# Designing a minibinder for a ribonuclease P protein

The target is the ribonuclease P protein component from Myxococcia.

Target sequence: MAAQDSGRRVHTPHFVLVVARGPDEAAPARLGVTVTRKVGSAVLRNRVKRLVREAFRLDRELFGPGIDVVVIAKDGAPTLALSDVQAEWAAVRGLIQRRRREALTAARAVQKEQGP

Starting binder: SLEARLRIFRLYLANVPDLPEDGDFDFGVYDVDGDDDEDEDDDEEFRREMRRLYREEVRRRRAQ

Structure prediction before any mutation:
Amino acid sequence: MAAQDSGRRVHTPHFVLVVARGPDEAAPARLGVTVTRKVGSAVLRNRVKRLVREAFRLDRELFGPGIDVVVIAKDGAPTLALSDVQAEWAAVRGLIQRRRREALTAARAVQKEQGP
Amino acid sequence: SLEARLRIFRLYLANVPDLPEDGDFDFGVYDVDGDDDEDEDDDEEFRREMRRLYREEVRRRRAQ
């Protein structure tokens, strides 16, 4: 069966960002964060989650409203400063915003067929 | 809400190329403006449902 590739992936050196339509086009973007044990100890994983939450909050204009974003941390993420995370995401700003437009356009076209 | 968080977890499962091993990942959902309280262990129901969805996804990938 065709893969469920409706999620929009964006890769950076230490993250994968998955962008998809949220339930309300006017609502602010929402964040899911995942960190595997390969990334490090519980303390280091909590640090990565905090870095990601903070970067997401500070740079919300990168993502725009109406979407859900899942951030998947890769190896090495705990070594980053907040400014490093911000720089990685800024470098792919255009791609993030393209993935958002694609997600919202596809969802609008299909929303009556599938309900929520 | 629980359903909103599970929807975002399903999005993760559908898009991760290689699933991590069972029990080898943390997943959290955060509102932009709201929840700065880390480690809400009160969410045992969310963790239980995440594990159920994870195991279903493992079975689904094996069946394909």

All structures and binding outcomes here are computed predictions, not experimental measurements.

## Round 1

What follows from Tyr12Asp and Asp26Glu? In the binder's first helix, Tyr12 rests against target Thr34, Val70 and Ile72, while its strand residue Asp26 forms salt bridges with target Arg45 and Lys49.

Predicted binding is much weaker, so the starting design remains the reference. No reliable bound arrangement emerges. A short, charged side chain probably suits Tyr12's largely nonpolar patch poorly, though the replacements are not tested separately.

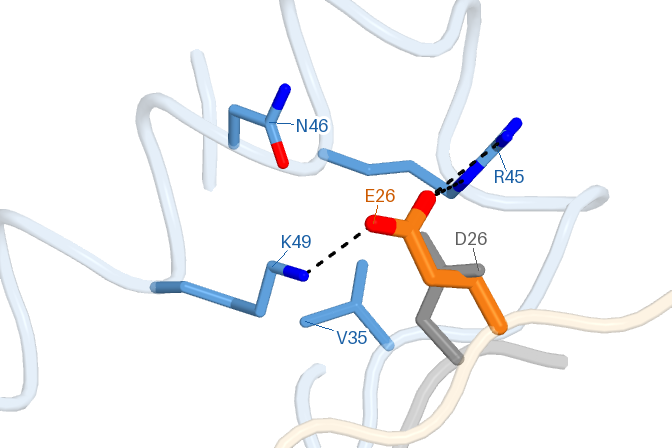
Asp26Glu near target Val35, Arg45, Asn46 and Lys49, with the old side chain gray, the new one orange and target residues blue. Here and below, any dashes link polar atoms that lie close in one sampled model; some don't hold up in repeat predictions, and the text doesn't count them.

## Round 2

How do Leu11Lys and Tyr30Trp fare? The binder's helical Leu11 touches target Val18, Ala20 and Val70, and its strand residue Tyr30 meets target Leu31, Val33 and Arg53.

Computed binding goes down. Lys11 reaches target Asp68 and the Arg21 backbone but leaves both valines, while Trp30 trades side-chain contact with target Leu31 for Lys49. Lost hydrophobic contact is a plausible cause.

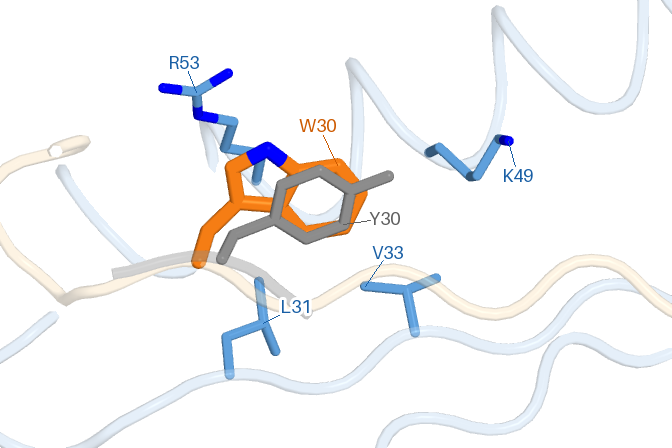
Tyr30Trp beside target Leu31, Val33, Lys49 and Arg53.

## Round 3

What about Tyr12His with Glu38Phe? Binder Tyr12 covers target Thr34, Val70 and Ile72, and Glu38, in a binder loop, only grazes target Arg53.

The pair weakens predicted binding. His12 hydrogen-bonds to target Thr34 but loses Val70 and Ile72, and Phe38 finds no lasting partner. Backbone hydrogen bonds from binder Asp24 and Asp26 also disappear. The smaller, more polar ring may cover the patch too poorly.

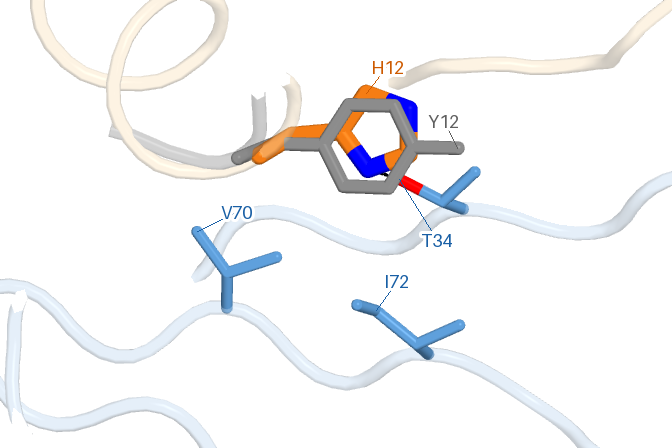
Tyr12His beside target Thr34, Val70 and Ile72.

## Round 4

What happens when Tyr12His accompanies Tyr30Phe? Binder Tyr12 lies against target Thr34, Val70 and Ile72, and binder Tyr30 against target Leu31, Val33 and Arg53.

Again computed binding falls, and the complex cannot be modelled with confidence. Histidine at binder position 12 is common to this round and the last, making it the likelier culprit, although losing Tyr30's hydroxyl could contribute.

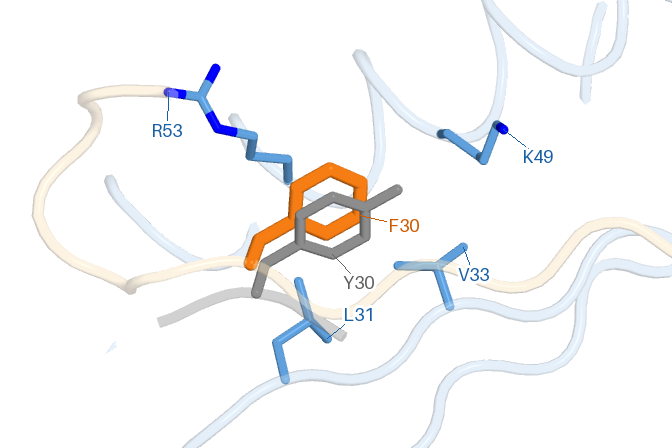
Tyr30Phe near target Leu31, Val33, Lys49 and Arg53.

## Round 5

Where do Leu11Tyr and Asp35Lys lead? Binder Leu11 sits among target Val18, Ala20 and Val70, while the binder's loop residue Asp35 has no regular partner.

They lead to weaker predicted binding. Tyr11 keeps only target Ala20, and Lys35 brushes target Arg53, to which binder Gly34 gains a hydrogen bond. The rigid ring seems to fit between the valines less well than branched leucine.

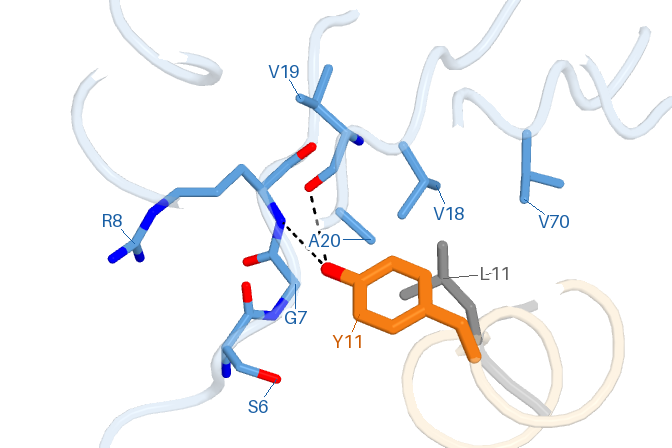
Leu11Tyr with nearby target residues including Val18, Ala20 and Val70.

## Round 6

What is the effect of Arg7Ile and Pro17Tyr? The binder's helical Arg7 touches target Pro23 and forms a salt bridge with Asp68. Pro17, in a binder loop, makes no consistent contact.

Computed binding drops. Tyr17 reaches target Arg9, but Ile7 only skims target Arg30 and Asp68, and binder residues 24 to 26 lose contacts. Isoleucine lacks arginine's reach and charge, which may explain part of the decline.

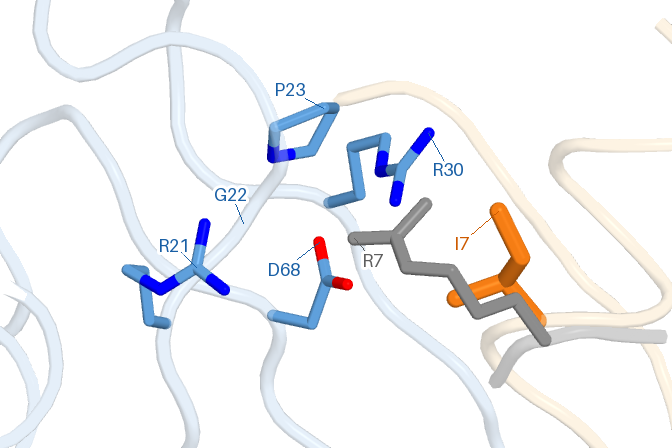
Arg7Ile near target Pro23, Arg30 and Asp68.

## Round 7

How does the design respond to Phe27Val and Glu38Met? On the binder's strand, Phe27 leans against target Thr34, while binder Glu38 is marginally in touch with target Arg53.

Predicted binding is about the same, and the reference stays. Val27 makes faint contact with target Val33 and Thr34, Met38 makes nothing lasting, and the binder's first helix exchanges several partners. The Phe27 ring appears dispensable here.

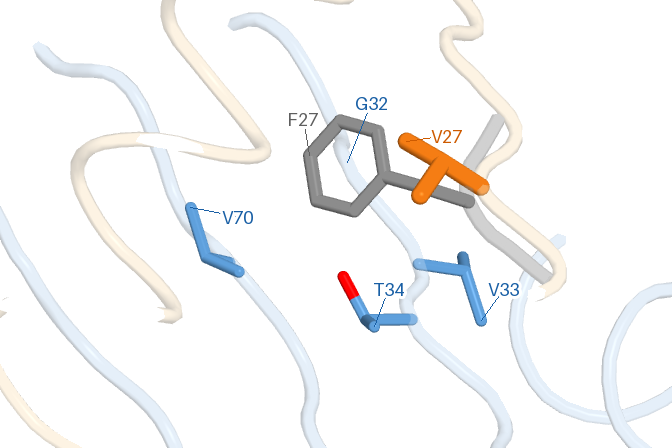
Phe27Val beside target Gly32, Val33, Thr34 and Val70.

## Round 8

What do Arg7His and Leu11Pro do to the binder's first helix? Arg7 meets target Pro23 and Asp68, and Leu11 meets target Val18, Ala20 and Val70.

Binding is predicted to be weaker, with no dependable placement of the binder. Proline lacks the backbone hydrogen a helix needs and may distort this one, while histidine is a short, mostly neutral substitute for arginine.

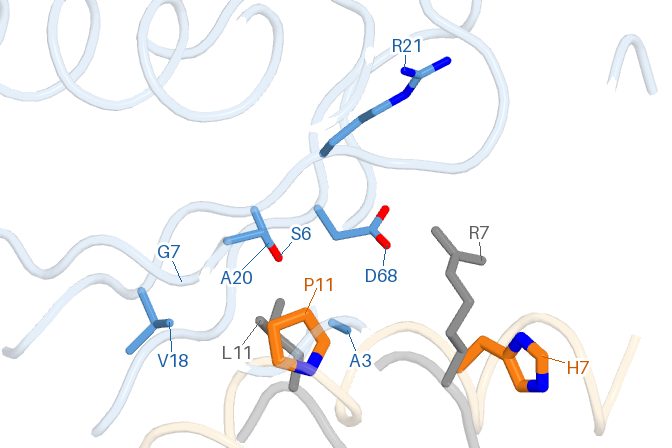
Leu11Pro and Arg7His near target Val18, Ala20, Arg21 and Asp68.

## Round 9

What comes of Asp22Glu and Asp26Glu? The binder's loop residue Asp22 has no stable partner. Its Asp26 makes backbone hydrogen bonds to target Thr34 and Val35 and salt bridges to Arg45 and Lys49.

Computed binding goes up, and this design becomes the reference. Glu26 keeps those bonds and adds close contact with target Val35 and Arg45, while Glu22 stays unengaged and binder Arg7 loses its salt bridge. Glu26's extra methylene plausibly improves the fit, which also points to Tyr12Asp as the problem in round 1.

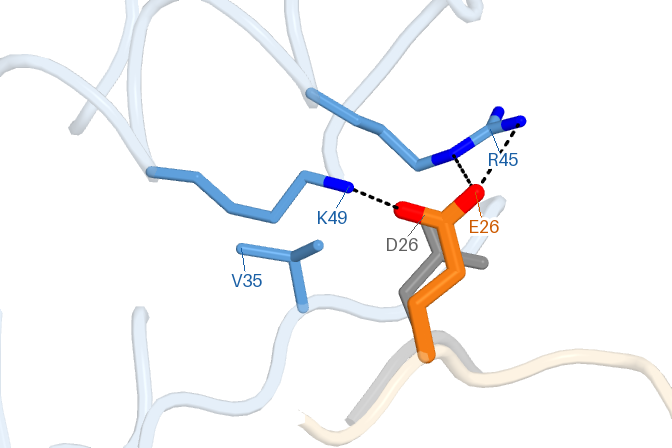
Asp26Glu beside target Val35, Arg45 and Lys49.

## Round 10

How do Leu11Phe and Asp36Glu compare with the reference? Binder Leu11 now touches target Arg8, Val18, Ala20 and Val70, and the binder's loop residue Asp36 forms a salt bridge with target Arg53.

Predicted binding is weaker. Phe11 retains only target Ala20, as tyrosine did, and Glu36 gives up the salt bridge. Either loss could matter, but an aromatic ring again looks ill-shaped for binder position 11.

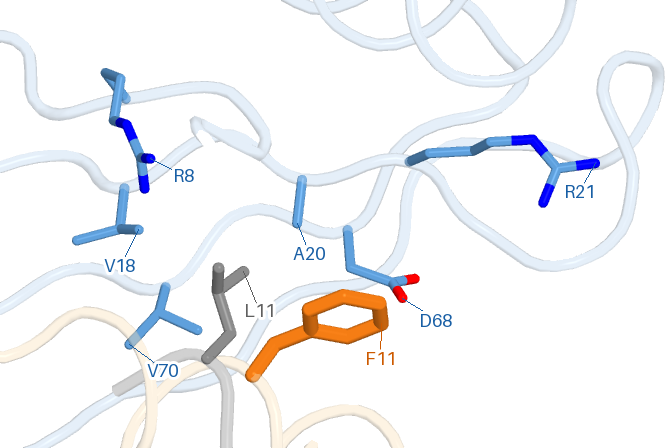
Leu11Phe among target Arg8, Val18, Ala20, Arg21, Asp68 and Val70.

## Round 11

What results from Gly28Glu and Val32Ala? Binder Gly28 pairs its strand backbone with target Val33. The binder's loop residue Val32 touches target Pro28, Ala29, Phe56 and Arg60.

Predicted binding is stronger, and both replacements join the reference. Glu28 keeps the backbone pairing and adds a salt bridge to target Lys49, while Ala32 touches only target Pro28. Binder Gly34 takes over from Asp36 in bonding to target Arg53. Another acid facing the target's basic helix is the likeliest benefit, though it is not isolated.

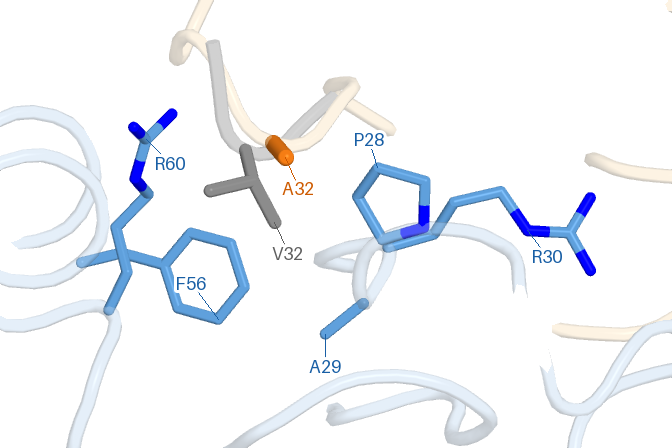
Val32Ala near target Pro28, Ala29, Arg30, Phe56 and Arg60.

## Round 12

What do Arg7Gln and Leu11Tyr bring? Binder Arg7 touches target Pro23 and lies near the like-charged Arg30. Binder Leu11 contacts target Arg8, Val18, Ala20, Asp68 and Val70.

Computed binding falls sharply. Gln7 holds no contact, and Tyr11 again keeps only target Ala20. Any relief from charge repulsion is apparently outweighed by loosening two neighbouring anchors on the helix.

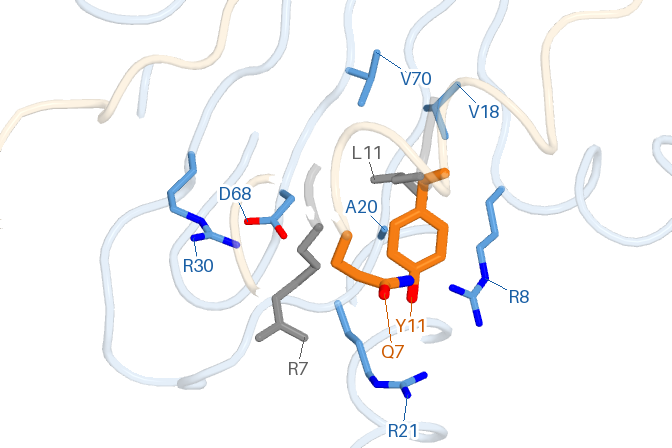
Leu11Tyr and Arg7Gln near target Val18, Ala20, Arg30, Asp68 and Val70.

## Round 13

What follows from Pro17Glu and Glu45Leu? Neither Pro17, in a binder loop, nor Glu45, in the binder's second helix, steadily touches the target.

Computed binding rises, so both enter the reference. Glu17 lies against target Arg9 and forms a salt bridge with it, and binder Ala4 gains contact with target Arg30. The new charge pair probably helps, though Leu45, still without a partner, could act through the binder's fold.

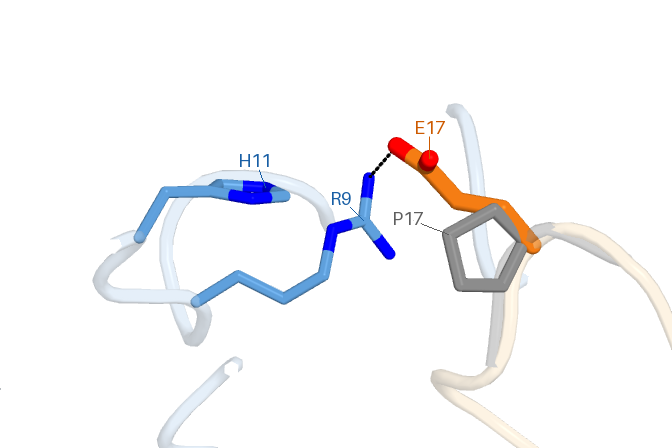
Pro17Glu beside target Arg9 and His11.

## Round 14

How do Arg7Val and Phe27His perform? Binder Arg7 touches target Pro23 and, although close to Arg30, again forms a salt bridge with Asp68. Binder Phe27 rests against target Thr34.

Predicted binding is far weaker. Val7 scarcely reaches target Arg30 and Asp68, His27 hydrogen-bonds to target Thr34, and binder Ala4 and Glu17 lose close contacts. Since binder position 27 tolerated valine, losing Arg7 is the stronger suspect, though histidine's polarity may also hurt.

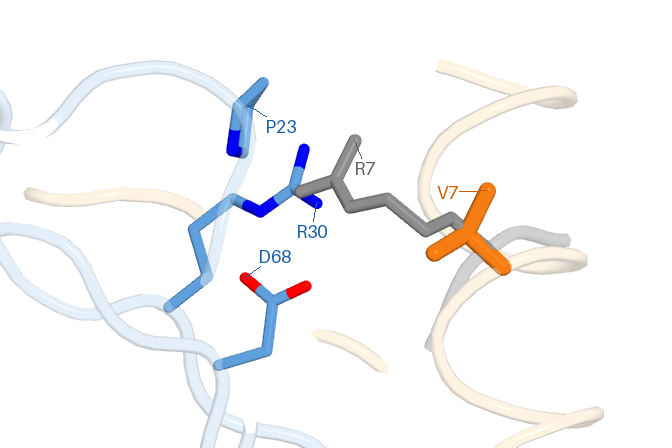
Arg7Val near target Pro23, Arg30 and Asp68.

## Round 15

What happens with Phe25Arg and Ala32Val? Phe25, on the binder's strand, lies against target Thr36, and binder Ala32 lightly touches target Pro28, Ala29 and Arg60.

A large drop in computed binding follows. Arg25 makes only glancing contact with target residues 34 to 36, while Val32 meets target Phe56 and Arg57. Valine was present in earlier references, so suspicion falls more on replacing a ring with a positive charge near a basic surface.

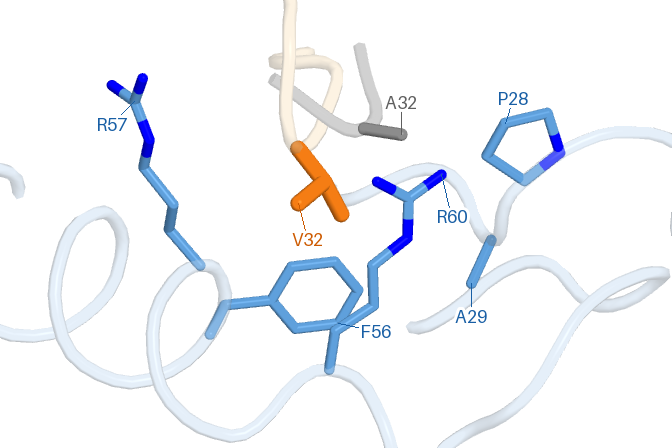
Ala32Val near target Pro28, Ala29, Phe56, Arg57 and Arg60.

## Round 16

Where do Glu26Ser and Phe27Trp leave the design? Binder Glu26 forms salt bridges with target Arg45 and Lys49, and binder Phe27 touches target Thr34.

Predicted binding is much weaker. Ser26 keeps the backbone bonds and hydrogen-bonds to target Lys49, but both salt bridges vanish. Trp27 spreads over target Gly32, Val33, Thr34 and Val70. That wider contact apparently cannot offset the lost charge, and the bulky ring may itself be a burden.

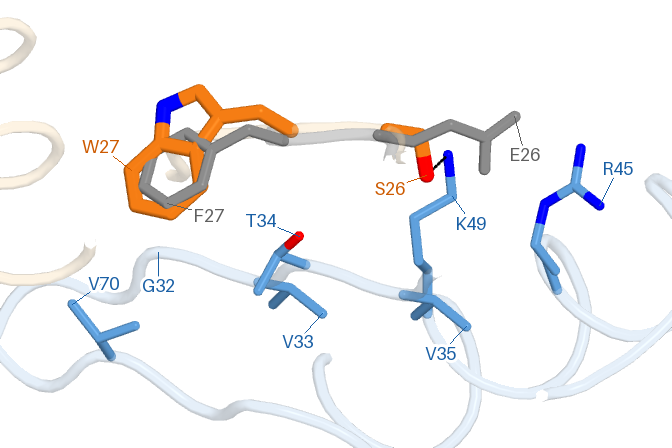
Glu26Ser and Phe27Trp near target Val33, Thr34, Val35, Arg45, Lys49 and Val70.

## What the predictions favor

The best design is the reference from round 13, carrying Pro17Glu, Asp22Glu, Asp26Glu, Gly28Glu, Val32Ala and Glu45Leu. Its predicted binding is far stronger than the starting design's, and its interface is modelled with confidence.

Final binder: SLEARLRIFRLYLANVEDLPEEGDFEFEVYDADGDDDEDEDDDELFRREMRRLYREEVRRRRAQ

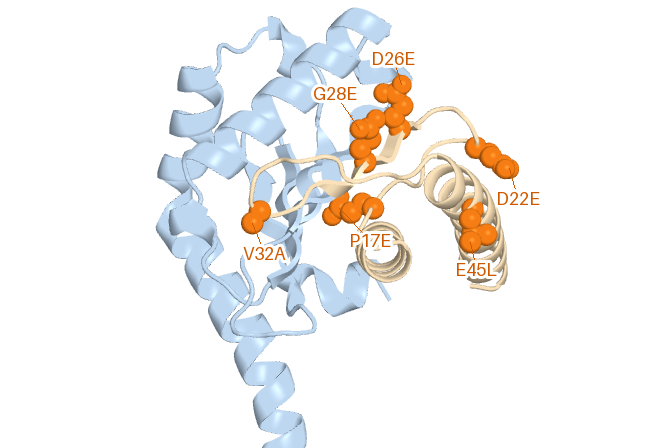
The final complex, with the target pale blue, the binder pale orange and side chains that differ from the start as orange spheres.

Because replacements came in pairs, each preference is an inference. The predictions favor a binder helix that covers the target's nonpolar strand residues, with branched Leu11 against Val18, Ala20 and Val70, and aromatic Tyr12 against Thr34, Val70 and Ile72. Nearby, binder Arg7 supplies the length and charge to reach target Pro23 and Asp68.

They also favor a binder strand whose backbone pairs with target Leu31, Val33 and Val35, with Phe25 against target Thr36 and Tyr30 against target Leu31, Val33 and Arg53. Acidic side chains suit the surrounding basic residues: binder Glu26 for target Arg45 and Lys49, Glu28 for target Lys49, and Glu17 for target Arg9.

On the binder, the predictions argue against rings, lysine or proline at position 11, smaller polar residues at 12, shorter side chains at 7, a positive charge at 25, and removing the acid at 26.